A tryptophan on a strand near the C-terminus was the most distinctive residue of the site, its broad indole ring offering a flat surface for a binder to rest against. It belonged to a bacterial toxin 35 domain-containing protein from Bacillota, of which the sequence below may be a single domain. The binder was a helical miniprotein of 65 residues. Nothing was measured in a laboratory: all structures and all effects on binding were computed.

Target sequence: MYQQSVNDSDEDKPEDDSKETNKTLLLEQSQIYKELDNLSSNKIKHIIEGSKGSDHQWKKLVPNKNWNDIQRIIAEVMETGGDVPYKNTASKVKIINDELVQVVYAKMPNGRIRIGDAWVK

Starting binder: QPDLSEEEQAEIFMRLQDKGYDVASELEGEEKKKAMKAILEEARKKLRPETLKNFEAFFESFIDN

The two are predicted to dock like this:
């Protein structure tokens, strides 16, 4: 029967609750990025630019309006933002660098999140 | 109820939503409203009820943004 050293007991004790919480957060982030990756190019263009006469104002936070940086902000708002109803669906809102960001989404009956739109107010 | 397959439903959903984004990008006012109404009418004819509910939830919520 082998005897374990003192180093093994201290160095090998993982925080299982912390690991499970981190794994759950990573899976939720992966799901949001998967949904963002599934958006059509026209929808991405609409999120970035908005409609004619209704600018989404992303240059306030992302001066070159690149989609990768906008995606990161959308994901952060979805993870840590506050719940605000939006018309017939839902939204998350969060202040990022003194700007209010709103992400409109729907939660499907199977738990899937679908991103509908996003803008800087 | 429409006889279209799930794949055909998804293709129609995406095509009509892309038309909606093109309309929102290019039109304003009454022209936009008329074009959006036509898109919704086609969706109502072709999509099954549950698929249509999802389409309408986003489409009508965002037509002015």
């Amino acid at each position: 029967m082998y005897q374990q050293s003192v180093n093994d007991s201290d160095e090998d004790k993982p925080e299982d609750d912390s690991k499970e919480t981190n794994k759950t957060l990573l899976l939720e982030q992966s799901q949001i990025y998967k949904e963002l990756d599934n958006l059509s190019s026209n929808k991405i263009k609409h999120i970035i630019e908005g409609s004619k006469g209704s600018d989404h104002q992303w240059k306030k936070l992302v001066p070159n309006k690149n989609w990768n940086d906008i995606q990161r902000i959308i994901a952060e708002v979805m993870e840590t933002g506050g719940d605000v109803p939006y018309k017939n669906t839902a939204s998350k809102v969060k202040i990022i660098n003194d700007e209010l960001v709103q992400v409109v989404y729907a939660k499907m009956p199977n738990g899937r999140i679908r991103i509908g739109d996003a803008w800087v107010k | 109820q429409p006889d279209l397959s799930e794949e055909e439903q998804a293709e129609i959903f995406m095509r009509l939503q892309d038309k909606g984004y093109d309309v929102a990008s290019e039109l304003e006012g009454e022209e936009k409203k008329k074009a959006m109404k036509a898109i919704l009418e086609e969706a109502r004819k072709k999509l099954r009820p549950e698929t249509l509910k999802n389409f309408e939830a986003f489409f009508e919520s965002f037509i002015d943004n």

In the starting model, the binder's first helix laid Asp18 and Tyr21 against a target helix bearing Asn42, Lys43 and His46, while binder Ala24 and Glu28 met Lys52 in a target loop. From the binder's third helix, Asn54 and Phe58 reached the target's strands, and the terminal Asn65 rested on that tryptophan, Trp119. Each variant was made from the working design, the best found up to that point, and compared with it.

## Position 27

Leu27Phe left computed binding about where it was. Leucine, in the loop after the binder's first helix, had only grazed target Lys52, and phenylalanine did the same. The larger ring found nothing new to touch, and the starting sequence remained the working design.

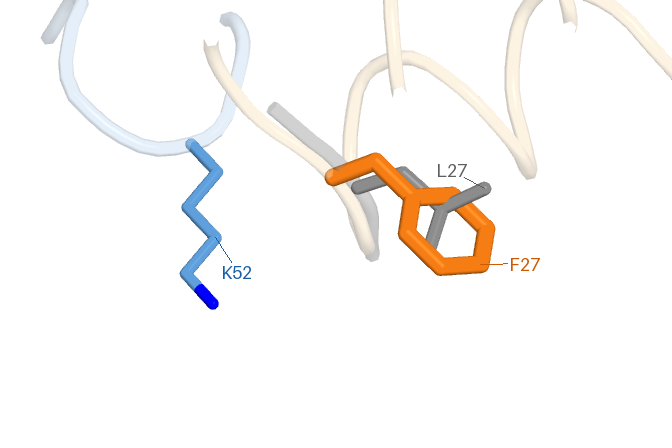
Leu27Phe beside target Lys52, with the old side chain gray, the new one orange and target residues blue, as in all the close-ups. Each close-up shows one of several predicted models, with close polar atoms joined by dashes; only those that persist from model to model count as bonds in the text.

## Position 24

Ala24Ser ranked far worse and was dropped. At the end of the first helix, alanine had formed a main-chain hydrogen bond with the backbone of target Lys52; with serine, the model could not place the binder reliably. Serine can make the same bond, so its hydroxyl may have crowded a close approach, or its lower helix propensity may have loosened the turn.

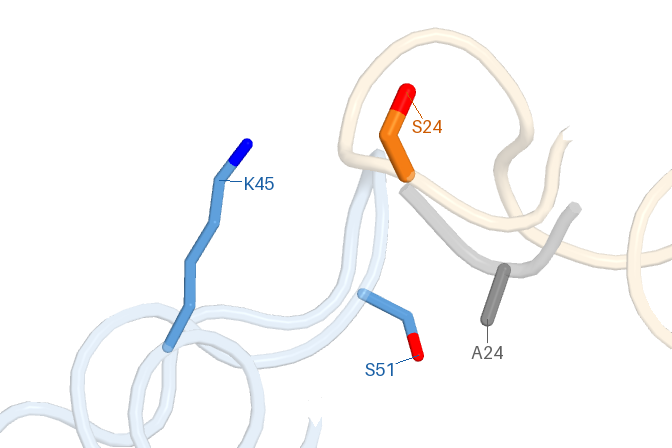
Ala24Ser laid onto the earlier pose, with target Lys45 and Ser51.

## Positions 24 and 60

With Ala24Glu/Glu60Gln, computed binding fell sharply. The first mutation put a long acidic side chain where the binder's backbone met target Lys52, and the second neutralized a third-helix residue that had brushed target Lys87. No dependable binding mode emerged, and this discarded pair alone could not show which mutation was responsible.

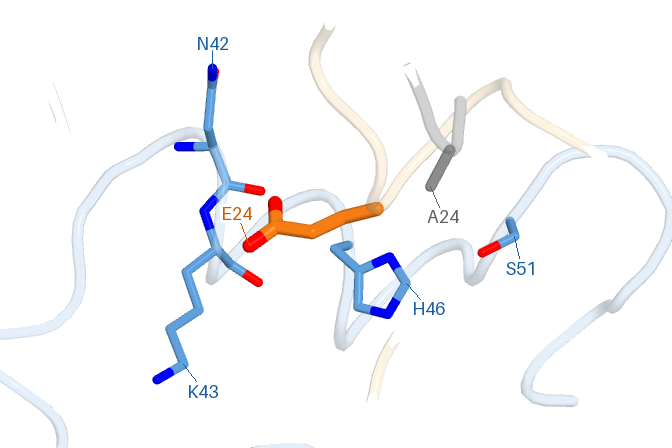
Ala24Glu laid onto the earlier pose, with target Asn42, Lys43, His46 and Ser51.

## Position 27 again

Leu27Asp was expected to reduce affinity greatly and was not kept. An acid near target Lys52 might have seemed complementary, but leucine's faint contact gave way to a complex with no well-defined arrangement. Since phenylalanine had been tolerated, the position probably needed a hydrophobic side chain, perhaps to support the binder's own loop.

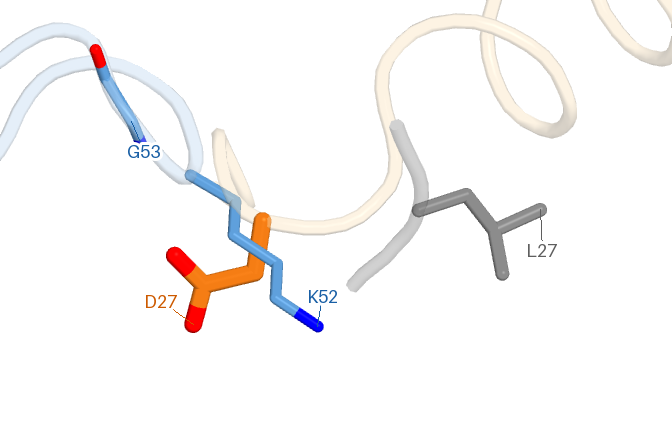
Leu27Asp laid onto the earlier pose, near target Lys52 and Gly53.

## Positions 21 and 32

Tyr21Pro/Lys32Ile ranked about level with the working design. Proline, in the first helix, kept tyrosine's contacts with target Asn42 and Lys43 but lost His46. In the second helix, isoleucine gave up the lysine's marginal contact with target Ser51.

The binder also shifted: Asp18 left target Asn42, and Ala24 and Glu28 left target Lys52, while binder Glu6 settled against target Pro109 and binder Ala10 against Met108 and Asn110. The new contacts apparently offset the lost ones, and neither mutation was adopted.

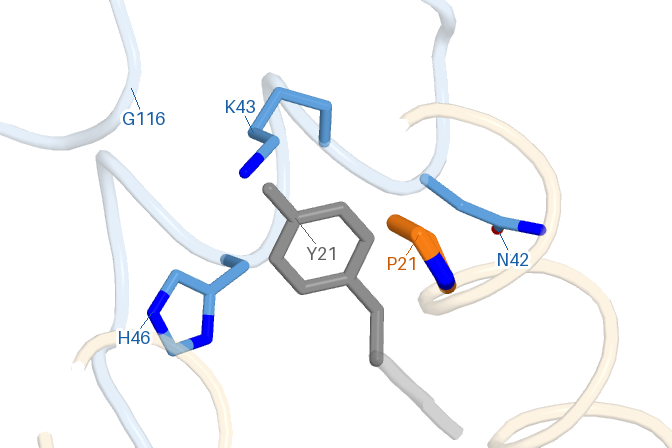
Tyr21Pro with target Asn42, Lys43, His46 and Gly116.

## Position 24 again

Ala24Glu on its own ranked far below the working design and was set aside. The binder, previously linked here to the backbone of target Lys52, again had no reliable placement, so this mutation was sufficient to account for the earlier result with Glu60Gln. Glutamate favors helices more than serine does, yet both fared badly. A shortage of room, or a poor setting for polar groups, would explain the two together.

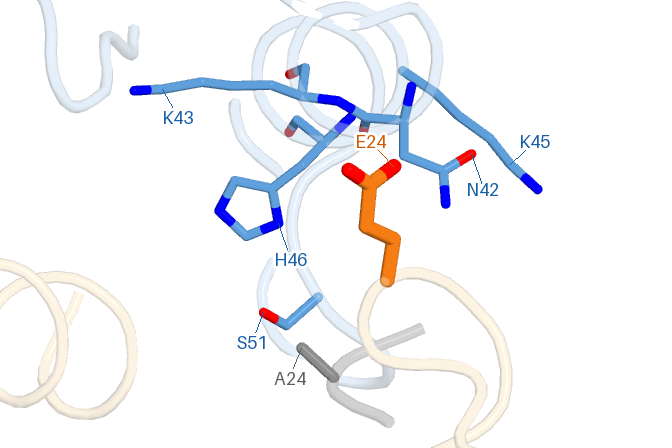
Ala24Glu laid onto the earlier pose, among target Asn42, Lys43, Lys45, His46 and Ser51.

## Positions 10 and 65

Computed binding went up with Ala10Ser/Asn65His, which became the working design. Position 10, in the first helix, had no lasting contact with the target before or after. At the C-terminus, histidine kept asparagine's hydrogen bond to target Tyr86 and its packing on Trp119. Its backbone still bonded to target Ser51, now also main chain to main chain, and exchanged His46 for His56. Elsewhere, binder Asp18 eased away from target Asn42.

An imidazole can both lie against an indole and form hydrogen bonds, which made His65 the likelier contributor, although the two mutations were not tested apart.

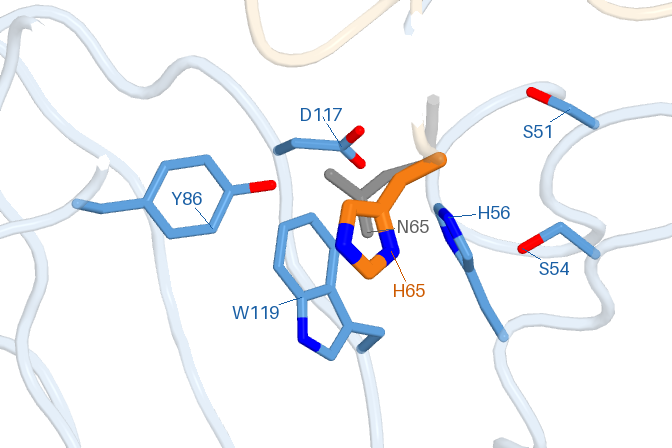
Asn65His with target Ser51, Ser54, His56, Tyr86, Asp117 and Trp119, the old binder laid onto the new pose.

## Position 54

Asn54Arg sent computed binding steeply down and was rejected. The compact asparagine had packed from the third helix onto target Met108, whereas arginine left the complex without a trustworthy structure. Its length may have been hard to accommodate, and its charge may have been repelled by nearby target Arg114.

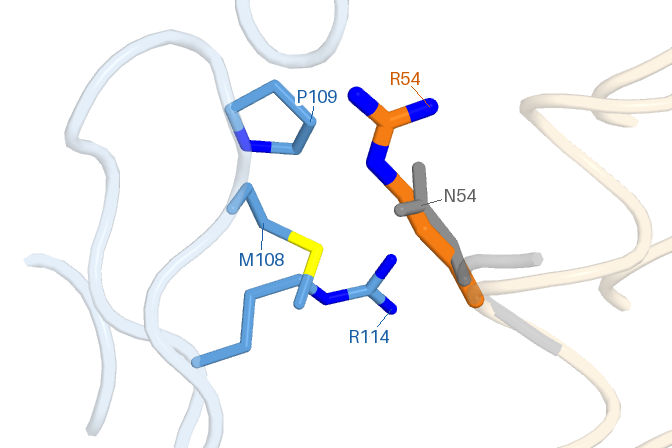
Asn54Arg laid onto the earlier pose, with target Met108, Pro109 and Arg114.

## Positions 17 and 18

The variant Gln17Met/Asp18Leu ranked much worse, leaving the working design unchanged. In the first helix, Gln17 had lightly touched target Lys43, and Asp18 had skirted target Ser40 and Asn42. With both replaced, no convincing complex was predicted. Hydrophobic side chains plausibly suited this polar patch poorly, but their separate effects were unknown.

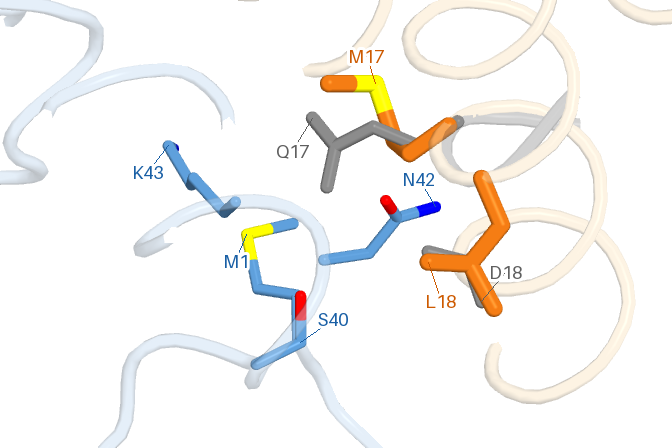
Gln17Met/Asp18Leu laid onto the earlier pose, with target Met1, Ser40, Asn42 and Lys43.

## Position 28

Glu28Tyr was expected to reduce affinity and was not retained. Glutamate had reached from the binder's loop to lie along target Lys52, placing a negative charge near the lysine's amino group. With tyrosine the docking became uncertain, suggesting that an aromatic ring could not stand in for that charge pairing.

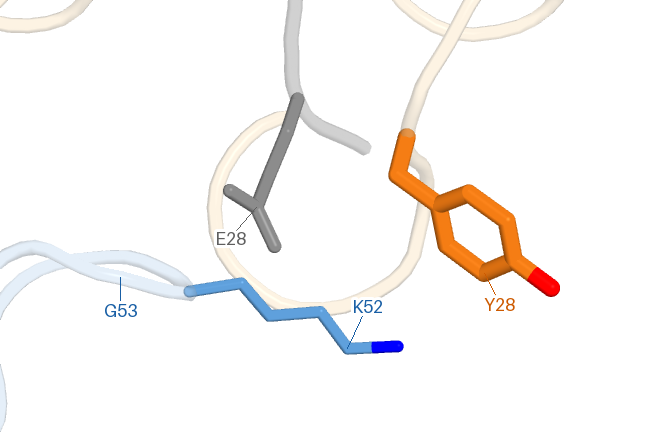
Glu28Tyr near target Lys52 and Gly53.

## Positions 7 and 65

Glu7Arg/His65Trp ranked worse and went no further. Arg7, in the first helix, just reached target Asn110, where glutamate had made no steady contact. Trp65 lost everything histidine had held: the hydrogen bonds to target Ser51, His56 and Tyr86, and the packing on Trp119.

The binder slid to a position where Ser10 bonded to target Asn110 and Met14 packed on target Met108 and Arg114. In exchange, Ala24 and Glu28 released target Lys52, and Phe58 released Arg114. Tryptophan may have been too bulky for the terminal site, though Arg7 could also have encouraged the shift.

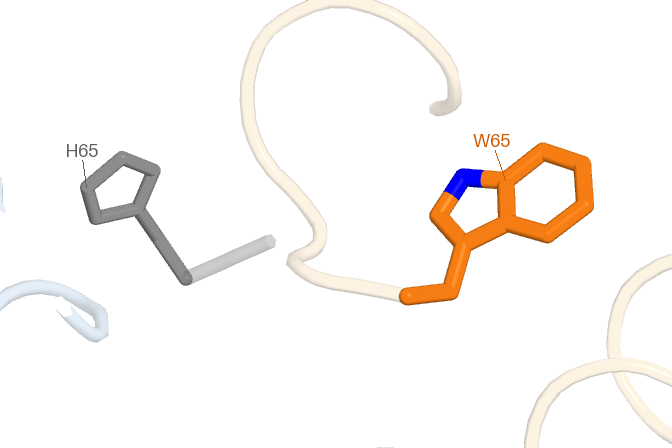
His65Trp with the old binder laid onto the new pose and no target residue close enough to draw.

## Position 60

Glu60Asn lowered computed binding, so glutamate stayed. It had packed from the third helix against Lys87 in a target loop, while asparagine made only a backbone hydrogen bond to that residue. The shorter, neutral side chain presumably gave up both surface contact and attraction to the lysine.

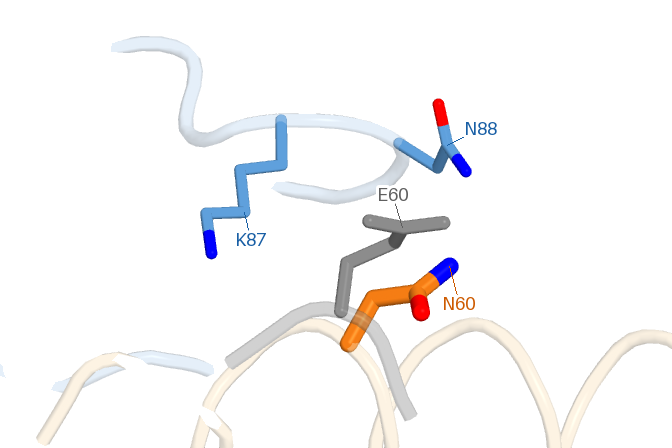
Glu60Asn beside target Lys87 and Asn88.

## Position 18

Asp18Ala ranked below the working design and was discarded. Aspartate had made only slight contact with target Ser40 and Asn42, yet without it the binder docked differently, with Ala18 against target Ile95. The carboxylate may have helped to select the original orientation, a role that its faint contacts did not reveal.

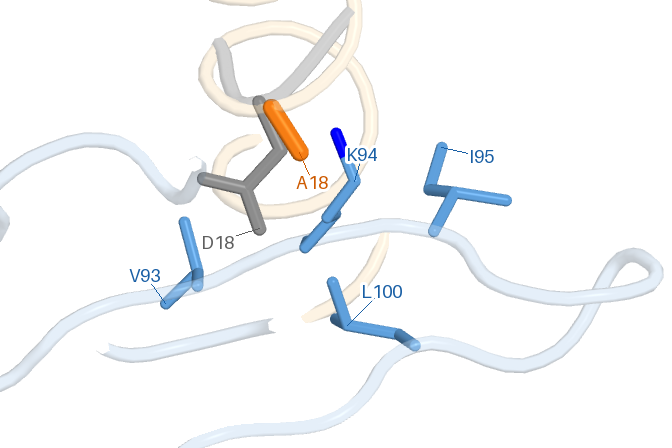
Asp18Ala near target Val93, Lys94, Ile95 and Leu100, the old binder laid onto the new pose.

## Positions 18 and 21

For Asp18Leu/Tyr21Arg, the model predicted a large loss of affinity, and neither mutation was carried forward. The pair removed the acid beside target Ser40 and Asn42, along with the ring that had covered Asn42, Lys43 and His46, and no credible docking remained. Arginine may have been repelled by the target helix's lysines. However, every variant lacking Asp18 had ranked worse, so the loss could not be assigned to Arg21.

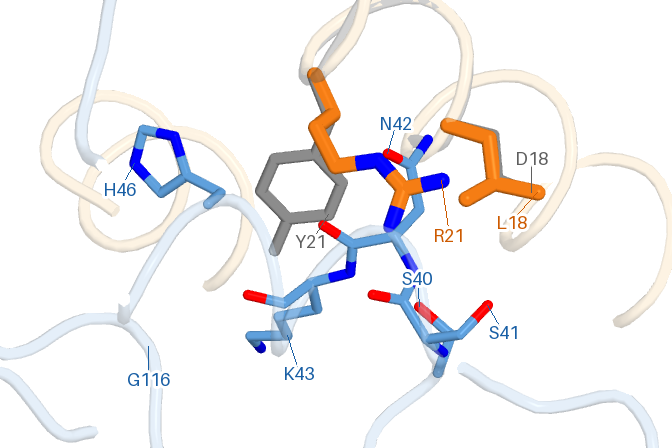
Asp18Leu/Tyr21Arg laid onto the earlier pose, with target Ser40, Ser41, Asn42, Lys43, His46 and Gly116.

## Position 25

Ser25Met ranked far better and gave a new working design. Serine, at the end of the first helix, had scarcely reached target Lys52. Methionine instead packed on Lys45 and His46 of the target helix, where its flexible, nonpolar chain could lie against the lysine's hydrocarbon stem and the histidine ring.

Binder Asp18 also regained its packing on target Asn42, Glu60 hydrogen-bonded to target Asn88, and the backbone of Phe62 bonded to target His46. A salt bridge between binder Asp64 and target Lys87 was lost. Filling one gap appeared to have seated both helices more snugly.

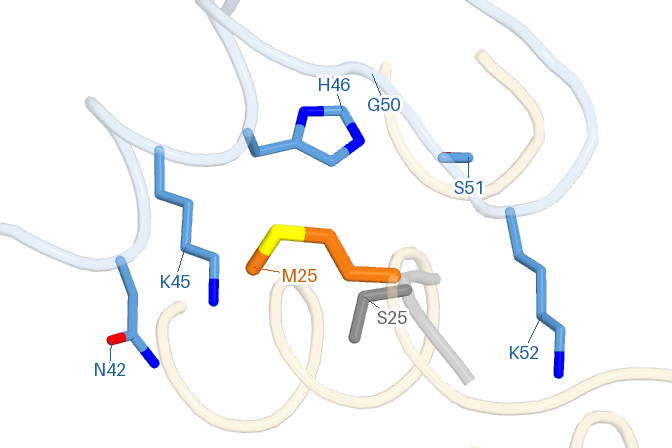
Ser25Met among target Asn42, Lys45, His46, Gly50, Ser51 and Lys52.

## Positions 63 and 65

Computed binding went down with Ile63Val/His65Asn, and the pair was not adopted. Valine, near the end of the third helix, lost the backbone hydrogen bond that Ile63 had made to target Ser51. Asn65 kept histidine's contacts with target Ser51, His56 and Trp119 and added a bond to Tyr86. Binder Asp64 gained a backbone bond to target Ser54, while Phe62 lost its bond to target His46.

The result was consistent with a preference for histidine at the terminus, but the contacts there did not explain it, and the smaller valine could equally have been the cause.

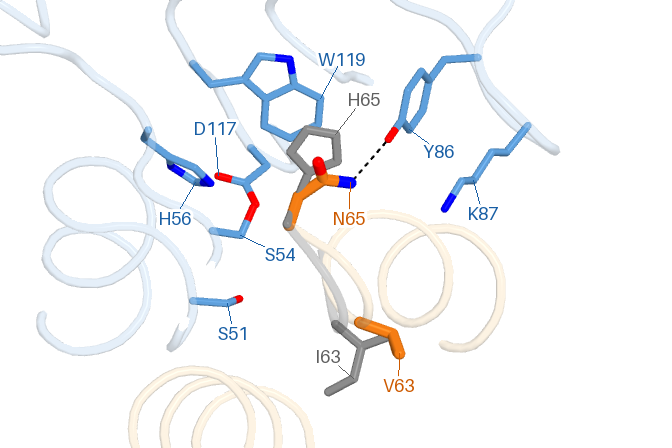
Ile63Val/His65Asn with target Ser51, Ser54, His56, Tyr86, Lys87, Asp117 and Trp119.

## Position 13

Phe13Tyr was expected to enhance affinity and was kept. Phenylalanine had only skimmed target Arg114 from the first helix, whereas tyrosine packed against it, and binder Glu50 came to rest on target Pro109. Tyrosine's electron-rich ring and polar hydroxyl probably made it a better neighbor for the guanidinium group.

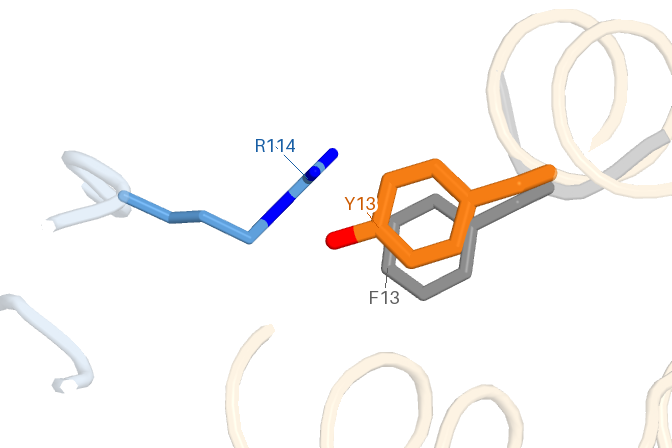
Phe13Tyr beside target Arg114.

## The final design

The best design overall carried Ala10Ser/Phe13Tyr/Ser25Met/Asn65His. It ranked far better than the start, and its interface was predicted with confidence.

Final binder: QPDLSEEEQSEIYMRLQDKGYDVAMELEGEEKKKAMKAILEEARKKLRPETLKNFEAFFESFIDH

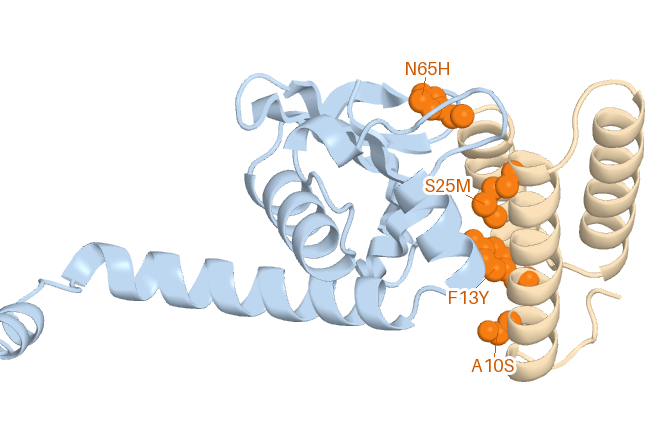
The final complex, with the target pale blue, the binder pale orange and the side chains that differ from the start as orange spheres.

Against the target helix, the predictions favored a long nonpolar side chain at binder position 25, where methionine covered Lys45 and His46 and gave the largest gain. Binder Tyr21 packed alongside it, and Asp18 and Asp22 supplied hydrogen bonds to target Ser40 or Asn42. The Lys52 loop was best met by a small alanine at 24, a hydrophobic residue at 27 and glutamate at 28, which formed a salt bridge with the lysine.

On the target's strands, binder Phe58 spread across Val104 to Ala106 and Arg114 to Gly116, although no mutation tested its importance. Around it, the predictions favored tyrosine at 13 against target Arg114, a compact residue at 54 against Met108, and glutamate at 60 beside Lys87 and Asn88. More tentatively, they favored histidine at 65, resting on Trp119 with its backbone bonded to the Ser51 loop.

They disfavored serine or glutamate at 24, aspartate at 27, arginine at 54, and the replacements tried for the acids at 18, 28 and 60. Tryptophan at 65 was also suspect, though it was tried only in a pair.